A minibinder and its variants against a Fido domain-containing protein

The starting design was a 64-residue helical minibinder with this sequence: MSETMKVIKRLKAQVTEIAKTMTDDEAKEFAAFFEKLADNTDDGLELLALGQFKDAVEDVLKSR

Its target was a Fido domain-containing protein from Eubacteriales: MNITDKYNMTQEENIFYAKRNLVDSIWKEAMLEGVPFTFPETQTIVEGMKLDGKKEDDIVKVRNLKHSWEFLFDSIDYPLDFRYIKQMNHEVGKEGIVLNAGMLRNSEVSIGGTEWKPAIPDEEIVQGEIKEILSNYCVTDKSITLMLYLMRSQLFTDGNKRTAQLCANQIMIQNGKGIIAIPVKELQTFTGLLVEYYQTNRMTDIKKFVYEKGIDGLVIDREMTVQEEMSTYDFIKRSREIRSEKNKSKTR

The two are predicted to dock like this:
Amino acid sequence: MNITDKYNMTQEENIFYAKRNLVDSIWKEAMLEGVPFTFPETQTIVEGMKLDGKKEDDIVKVRNLKHSWEFLFDSIDYPLDFRYIKQMNHEVGKEGIVLNAGMLRNSEVSIGGTEWKPAIPDEEIVQGEIKEILSNYCVTDKSITLMLYLMRSQLFTDGNKRTAQLCANQIMIQNGKGIIAIPVKELQTFTGLLVEYYQTNRMTDIKKFVYEKGIDGLVIDREMTVQEEMSTYDFIKRSREIRSEKNKSKTR
Amino acid sequence: MSETMKVIKRLKAQVTEIAKTMTDDEAKEFAAFFEKLADNTDDGLELLALGQFKDAVEDVLKSR
């Protein structure tokens, strides 16, 4: 599998893209957890409005995802490490959603759909494995690898898939390489590949799937649009005109 | 991006320099102080910052 970066944005462009797509990302993340909300219902919670007739735990999970994304943006320049991963699980698991949120698991867990059981995590071994994953120079490859590692290793009692997706996206957005979100129409296929990965510890098929189906971003053609077609003067003049038009739109 | 993260980075560097001026016992108390402050907050960014400050002090101790 030859994984290269699909997108090449600035960090600021990637943050803008991620924020524009925030409700969609949260909806996809919640759907992977089996939270049965529609996109408009998810949007209602993200906008801080009441959603009647739904399970409180599901509402809190979505609200925690919103706050976890806000934490991600506020900490975008943090060099991701084991401390960050533990803190992200804490954010995901606030309000009683995860027992001992942010703490390494010290008990066995079972994963639905397989008889395989993840080992109880050893902090020193886990830190070494994470460091090795993060040493990869390819941002997209290491982000997908970290996500899949965190999903399988089950470092926490709960919230592992949400934590994994958010941590991977922190790296992606920090480096301008897009966002990772599994499309809702692909969730059944992804889940089947995930169970196979759990059982075999082989990333090849699921990593290819995430790479091909689960990465989005903006394609920016900087070489053709800005410098080849406009003089410096024309570019500055046009940029001023565009900003003036946007300001009028915002004041409405 | 975040001006707050820039400030935290600068503060971490200053914590390191301060820890270098301390005895081992003083530095251990300095690290414990950050841990005690962490017990009084649930804010994710504050917890990351306090953890980095504690790590900076402990790294000075380990280098001795």

All structures, and all verdicts on whether a swap strengthened, weakened or preserved binding, were computed rather than measured.

The binder rested mainly on its third helix. Its L48 lay among target F71, Y78, R83, Y84 and Q87, while L45 met target D74 and S75, L47 met target Q87, and Q52 met target Y78. Target R83 formed a salt bridge with binder D55 and a hydrogen bond with the backbone of binder G51. Near the start of this helix, binder D42 hydrogen-bonded to target H90 and K94, and binder G44 to target E91. At the binder's N-terminus, M1 and M5 both touched target D77, with M5 also reaching Y78.

1. L48A+G51A changed the leucine lying among the target's aromatic rings and the glycine bonded to target R83. The design was predicted to be strongly deleterious. No reliable complex emerged. Alanine probably left much of the leucine's hydrophobic site empty, although the methyl added at position 51 may also have interfered.

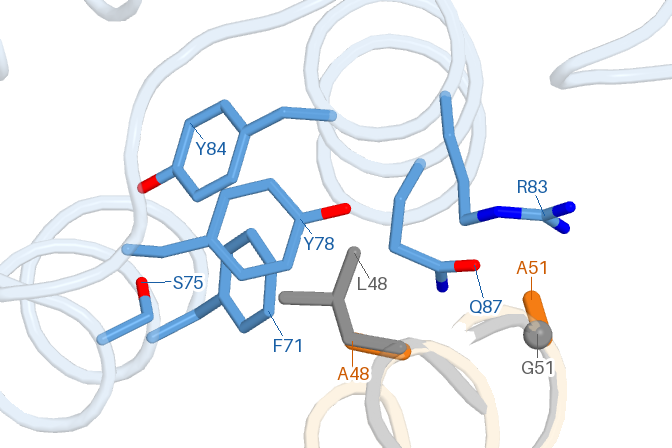
L48A+G51A laid onto the earlier pose near target F71, Y78, R83 and Y84, with old side chains gray, new ones orange and target residues blue. Only one of the repeated predictions is pictured each time, with dashes for its possible hydrogen bonds; the discussion ignores those that don't recur across predictions.

2. In M5R+Q52F, the swaps fell on a methionine touching target D77 and Y78 and a glutamine also touching Y78. Compared with the start, this pair was predicted to be highly deleterious, and the binder could not be placed with confidence. Arginine beside aspartate and phenylalanine beside tyrosine both look reasonable, so the original contacts offer no clear explanation.

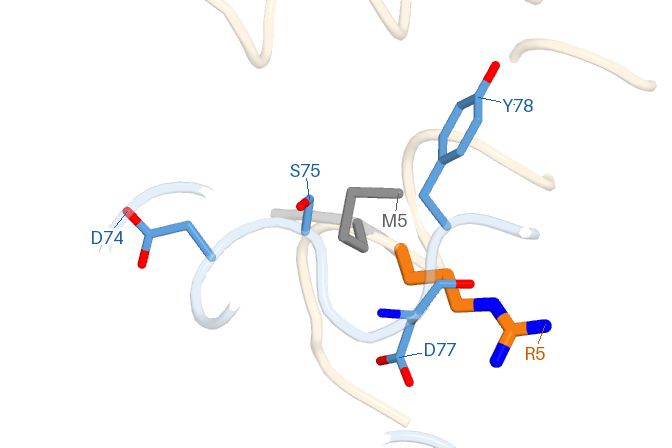
M5R beside target D74, S75, D77 and Y78.

3. M1V+I8V shortened binder M1, which lay against target D77, and I8, which had no lasting target contact. The combination was predicted to be beneficial and became the best design so far. V1 now met target E12, binder L45 gained target F71, and binder G44 lost its hydrogen bond to E91. A small shift that improved hydrophobic packing may have helped, but neither swap can be credited alone.

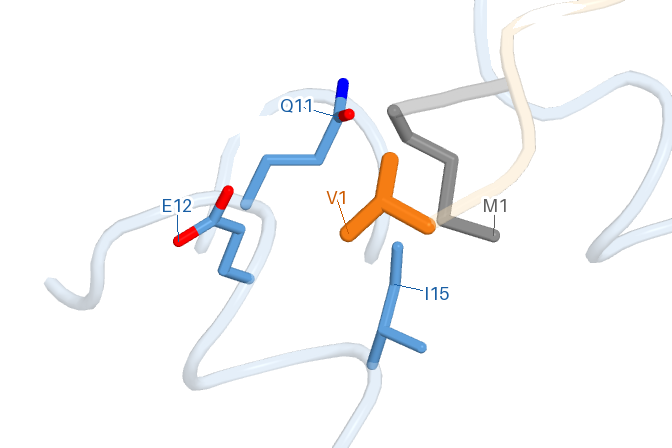
M1V near target Q11, E12 and I15, with the old binder laid onto the new pose.

4. G51W+D55W put tryptophan at the two binder positions making polar bonds to target R83. The predicted effect was severely deleterious, with no dependable binding arrangement. Tryptophan cannot replace a salt bridge, and two bulky rings may also have crowded the arginine.

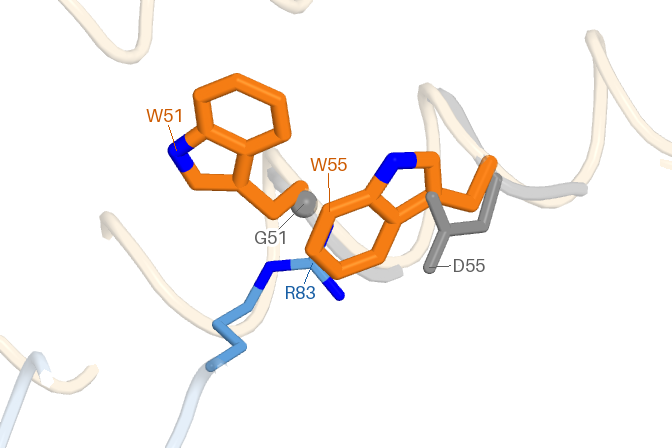
G51W+D55W laid onto the earlier pose beside target R83.

5. M5L+Q52W replaced binder M5, now against target S75 and Y78, and Q52, against target Y78. This design was predicted to be deleterious and was set aside. L5 touched target D77 and Y78, while W52 spanned Y78 and P79. The tryptophan's wider reach brought no net advantage, and the contacts do not reveal why.

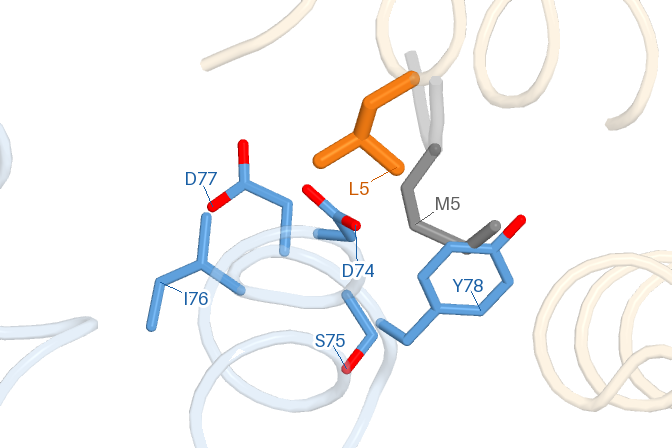
M5L alongside the target stretch from D74 to Y78.

6. Binder G44 only brushed target F71, Q87 and E91, whereas L48 sat within the aromatic patch; G44V+L48N altered both. A strongly deleterious effect was predicted, and the binder's position became uncertain. Burying a polar amide among rings is likely to be costly, and valine may have needed more room than the glycine site offered.

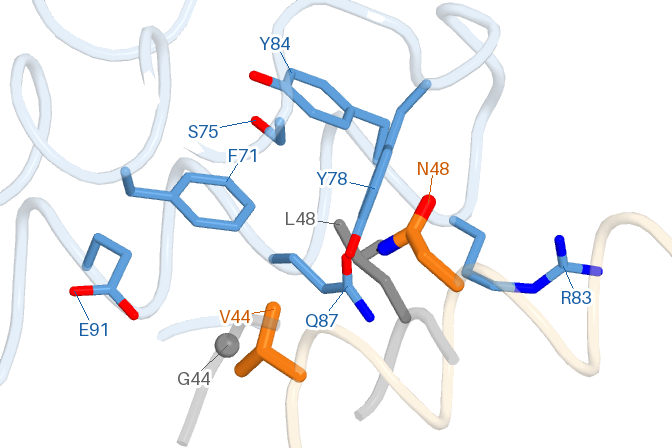
G44V+L48N with target F71, Y78, Y84, Q87 and E91.

7. D42T+L48I+Q52A changed an aspartate now just grazing target H90, E91 and K94, the leucine in the aromatic patch, and the glutamine on target Y78. Together they were predicted to be highly deleterious. No trustworthy pose was obtained. Isoleucine is hydrophobic but branches closer to the backbone than leucine, so shape may matter at position 48, though the other swaps could share the blame.

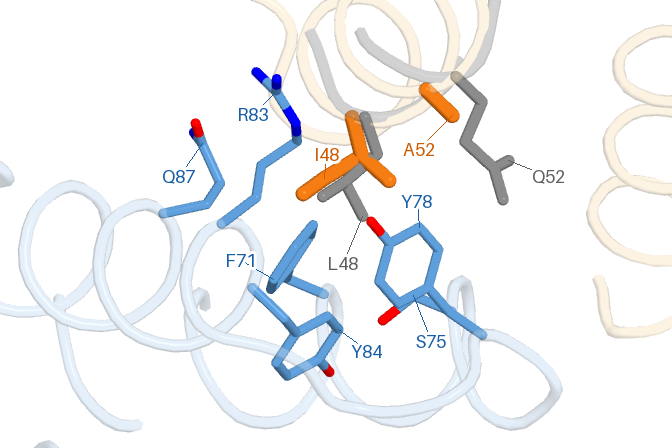
L48I+Q52A among target F71, Y78, R83 and Y84.

8. L48E+Q52I exchanged two binder neighbors of target Y78, of which the leucine also touched F71, R83, Y84 and Q87. The result was predicted to be severely deleterious, leaving the complex undefined. Stripping water from a glutamate among aromatic rings probably cost more than nearby target R83 could repay.

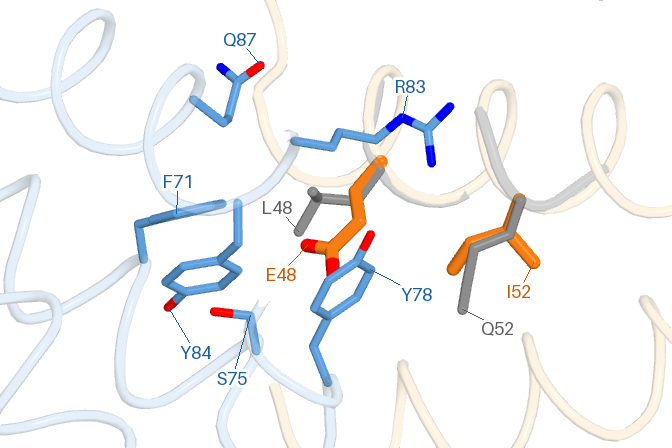
L48E+Q52I laid onto the earlier pose near target F71, Y78, R83 and Y84.

9. D42W+Q52I replaced the aspartate skimming target H90, E91 and K94 and the glutamine against target Y78. It was predicted to be deleterious. W42 lay on H90, I52 kept Y78 and binder V1 reached target D77, but binder M5 and L45 both lost target S75. The new side chains may have nudged the binder into a poorer fit.

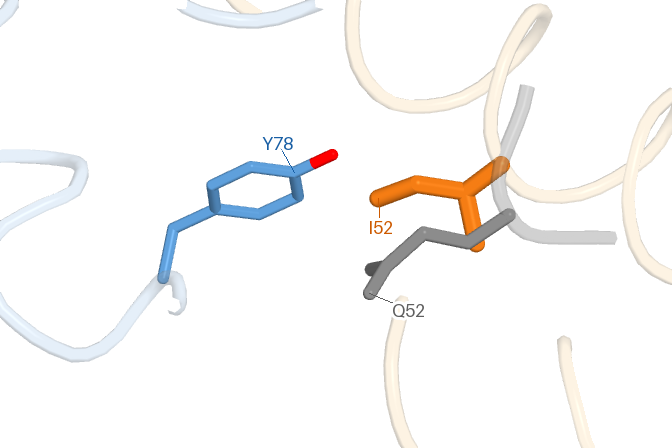
Q52I next to target Y78.

10. V1M+V7Q+A38M restored methionine where valine had touched target E12, and changed two residues, in the binder's first and second helices, that lacked stable target contacts. Predicted to be strongly beneficial, it became the best design so far. M1 returned to target D77, and M38 lay against target R83. Binder L47 moved from target Q87 to R83, Q52 gained target P79, and M5 left target S75, while binder K54 came close to the like-charged R83. Flexible, nonpolar methionine suits the hydrocarbon stem of an arginine, which could explain the gain, although no design isolated A38M.

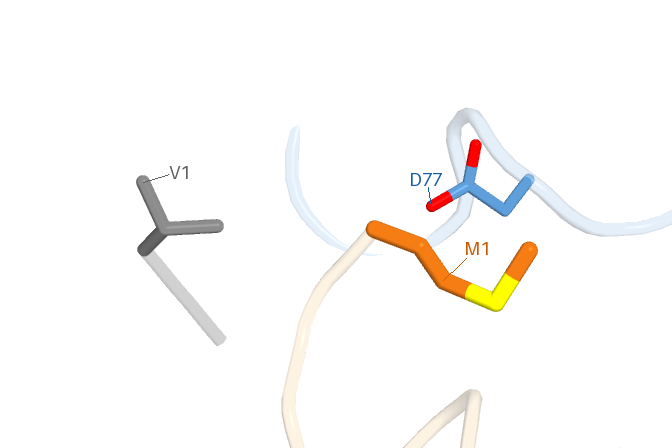
V1M beside target D77, with the old binder laid onto the new pose.

11. M5V+G44P altered the methionine on target D77 and Y78 and the glycine lightly touching target F71, Q87 and E91. The pair was predicted to be strongly deleterious. V5 kept the same partners and P44 made fuller contact with the glycine's, yet binder M38 and L47 both lost target R83. Proline's rigid ring or valine's shorter reach may have tilted the binder away from it.

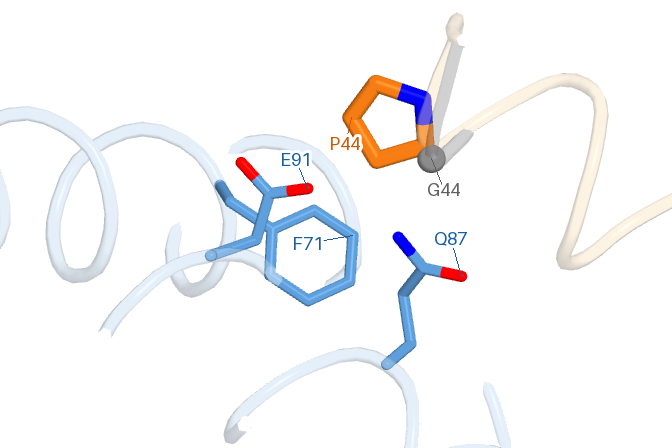
G44P facing target F71, Q87 and E91.

12. M38R+D55E involved two partners of target R83: the methionine lying against it and the aspartate forming its salt bridge, which also sat near target D81. The prediction was highly deleterious, with no credible placement of the binder. R38 may have repelled R83, and the longer glutamate may have misaligned the bridge or approached the like-charged D81.

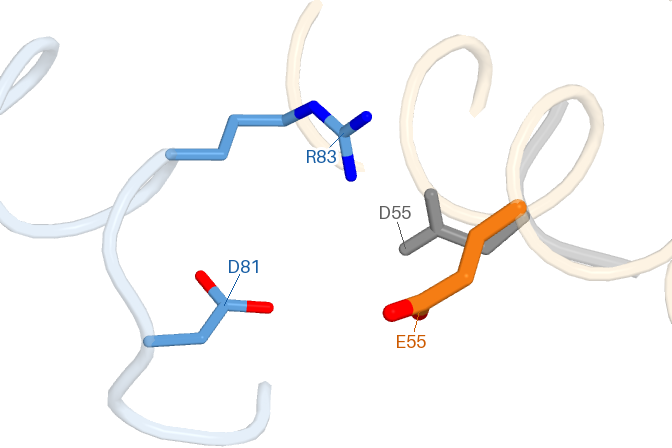
D55E laid onto the earlier pose near target D81 and R83.

13. With M1E+L45Q, the binder exchanged the methionine on target D77 and the leucine on target F71, D74 and S75. This was predicted to be severely deleterious. New contacts could not be assigned reliably, but repulsion between E1 and D77 and poorer hydrophobic cover for F71 are both plausible causes.

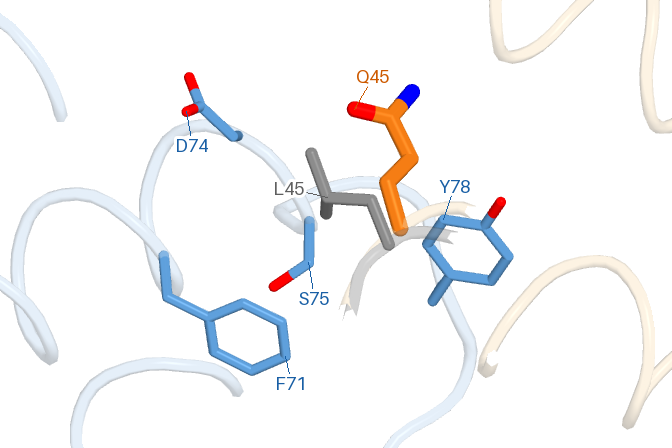
L45Q laid onto the earlier pose near target F71, D74, S75 and Y78.

14. G44Y+L48F+G51W placed aromatic rings at the glycine near target F71, Q87 and E91, the leucine on target F71, Y78, R83 and Y84, and the glycine bonded to R83. These swaps were predicted to be strongly deleterious and yielded no convincing complex. Their combined bulk probably kept the third helix from settling against the target.

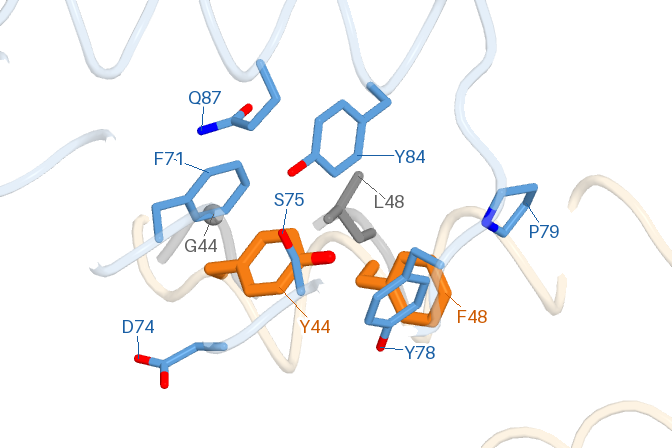
G44Y+L48F laid onto the earlier pose near target F71, Y78, Y84 and Q87.

15. L47V+K54Y changed a leucine resting on target R83 and the lysine whose positive charge lay close to it. The design was predicted to be beneficial, and both swaps were kept. V47 touched target R83 and Q87, Y54 only grazed R83, and binder L48 lost its contact with that arginine. Relief of charge repulsion is a likely contributor, although it cannot be separated from the valine's packing.

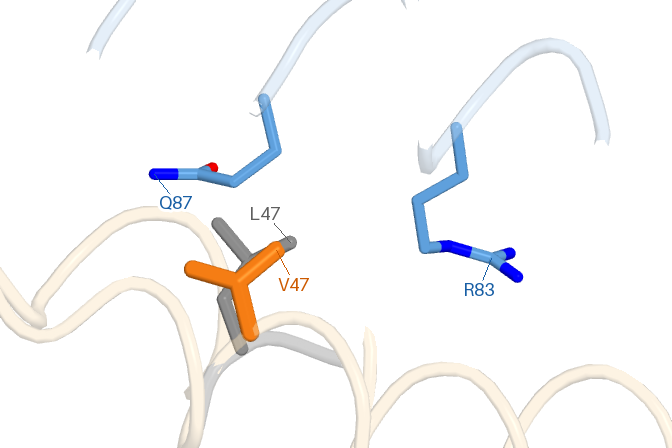
L47V beside target R83 and Q87.

This last design was the best overall and was predicted to bind far better than the start, with a confidently modelled interface. It carried V7Q+I8V+A38M+L47V+K54Y: MSETMKQVKRLKAQVTEIAKTMTDDEAKEFAAFFEKLMDNTDDGLEVLALGQFYDAVEDVLKSR

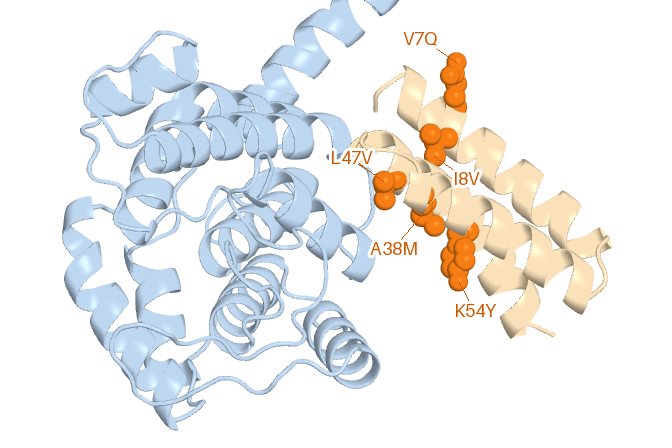
The whole final complex, with the target pale blue, the binder pale orange and side chains that differ from the start as orange spheres.

The predictions favor a binder that covers the target's aromatic patch with aliphatic side chains: leucine at position 48 against target F71, Y78 and Y84, and leucine at 45 against target F71, D74 and S75. Binder M1, M5 and Q52 line the adjoining target loop from D77 to P79. Around target R83, the predictions favor nonpolar packing from M38 and V47, a backbone hydrogen bond from G51, a salt bridge from D55 and an uncharged residue at 54.

They disfavor small, polar or differently shaped residues at binder position 48, a polar residue at 45, added bulk at glycines 44 and 51, and positive charge near target R83. None of the replacements tried at 5 or 52 appeared in an improved design. Because swaps always came in groups, each of these preferences remains an inference from the combinations tested.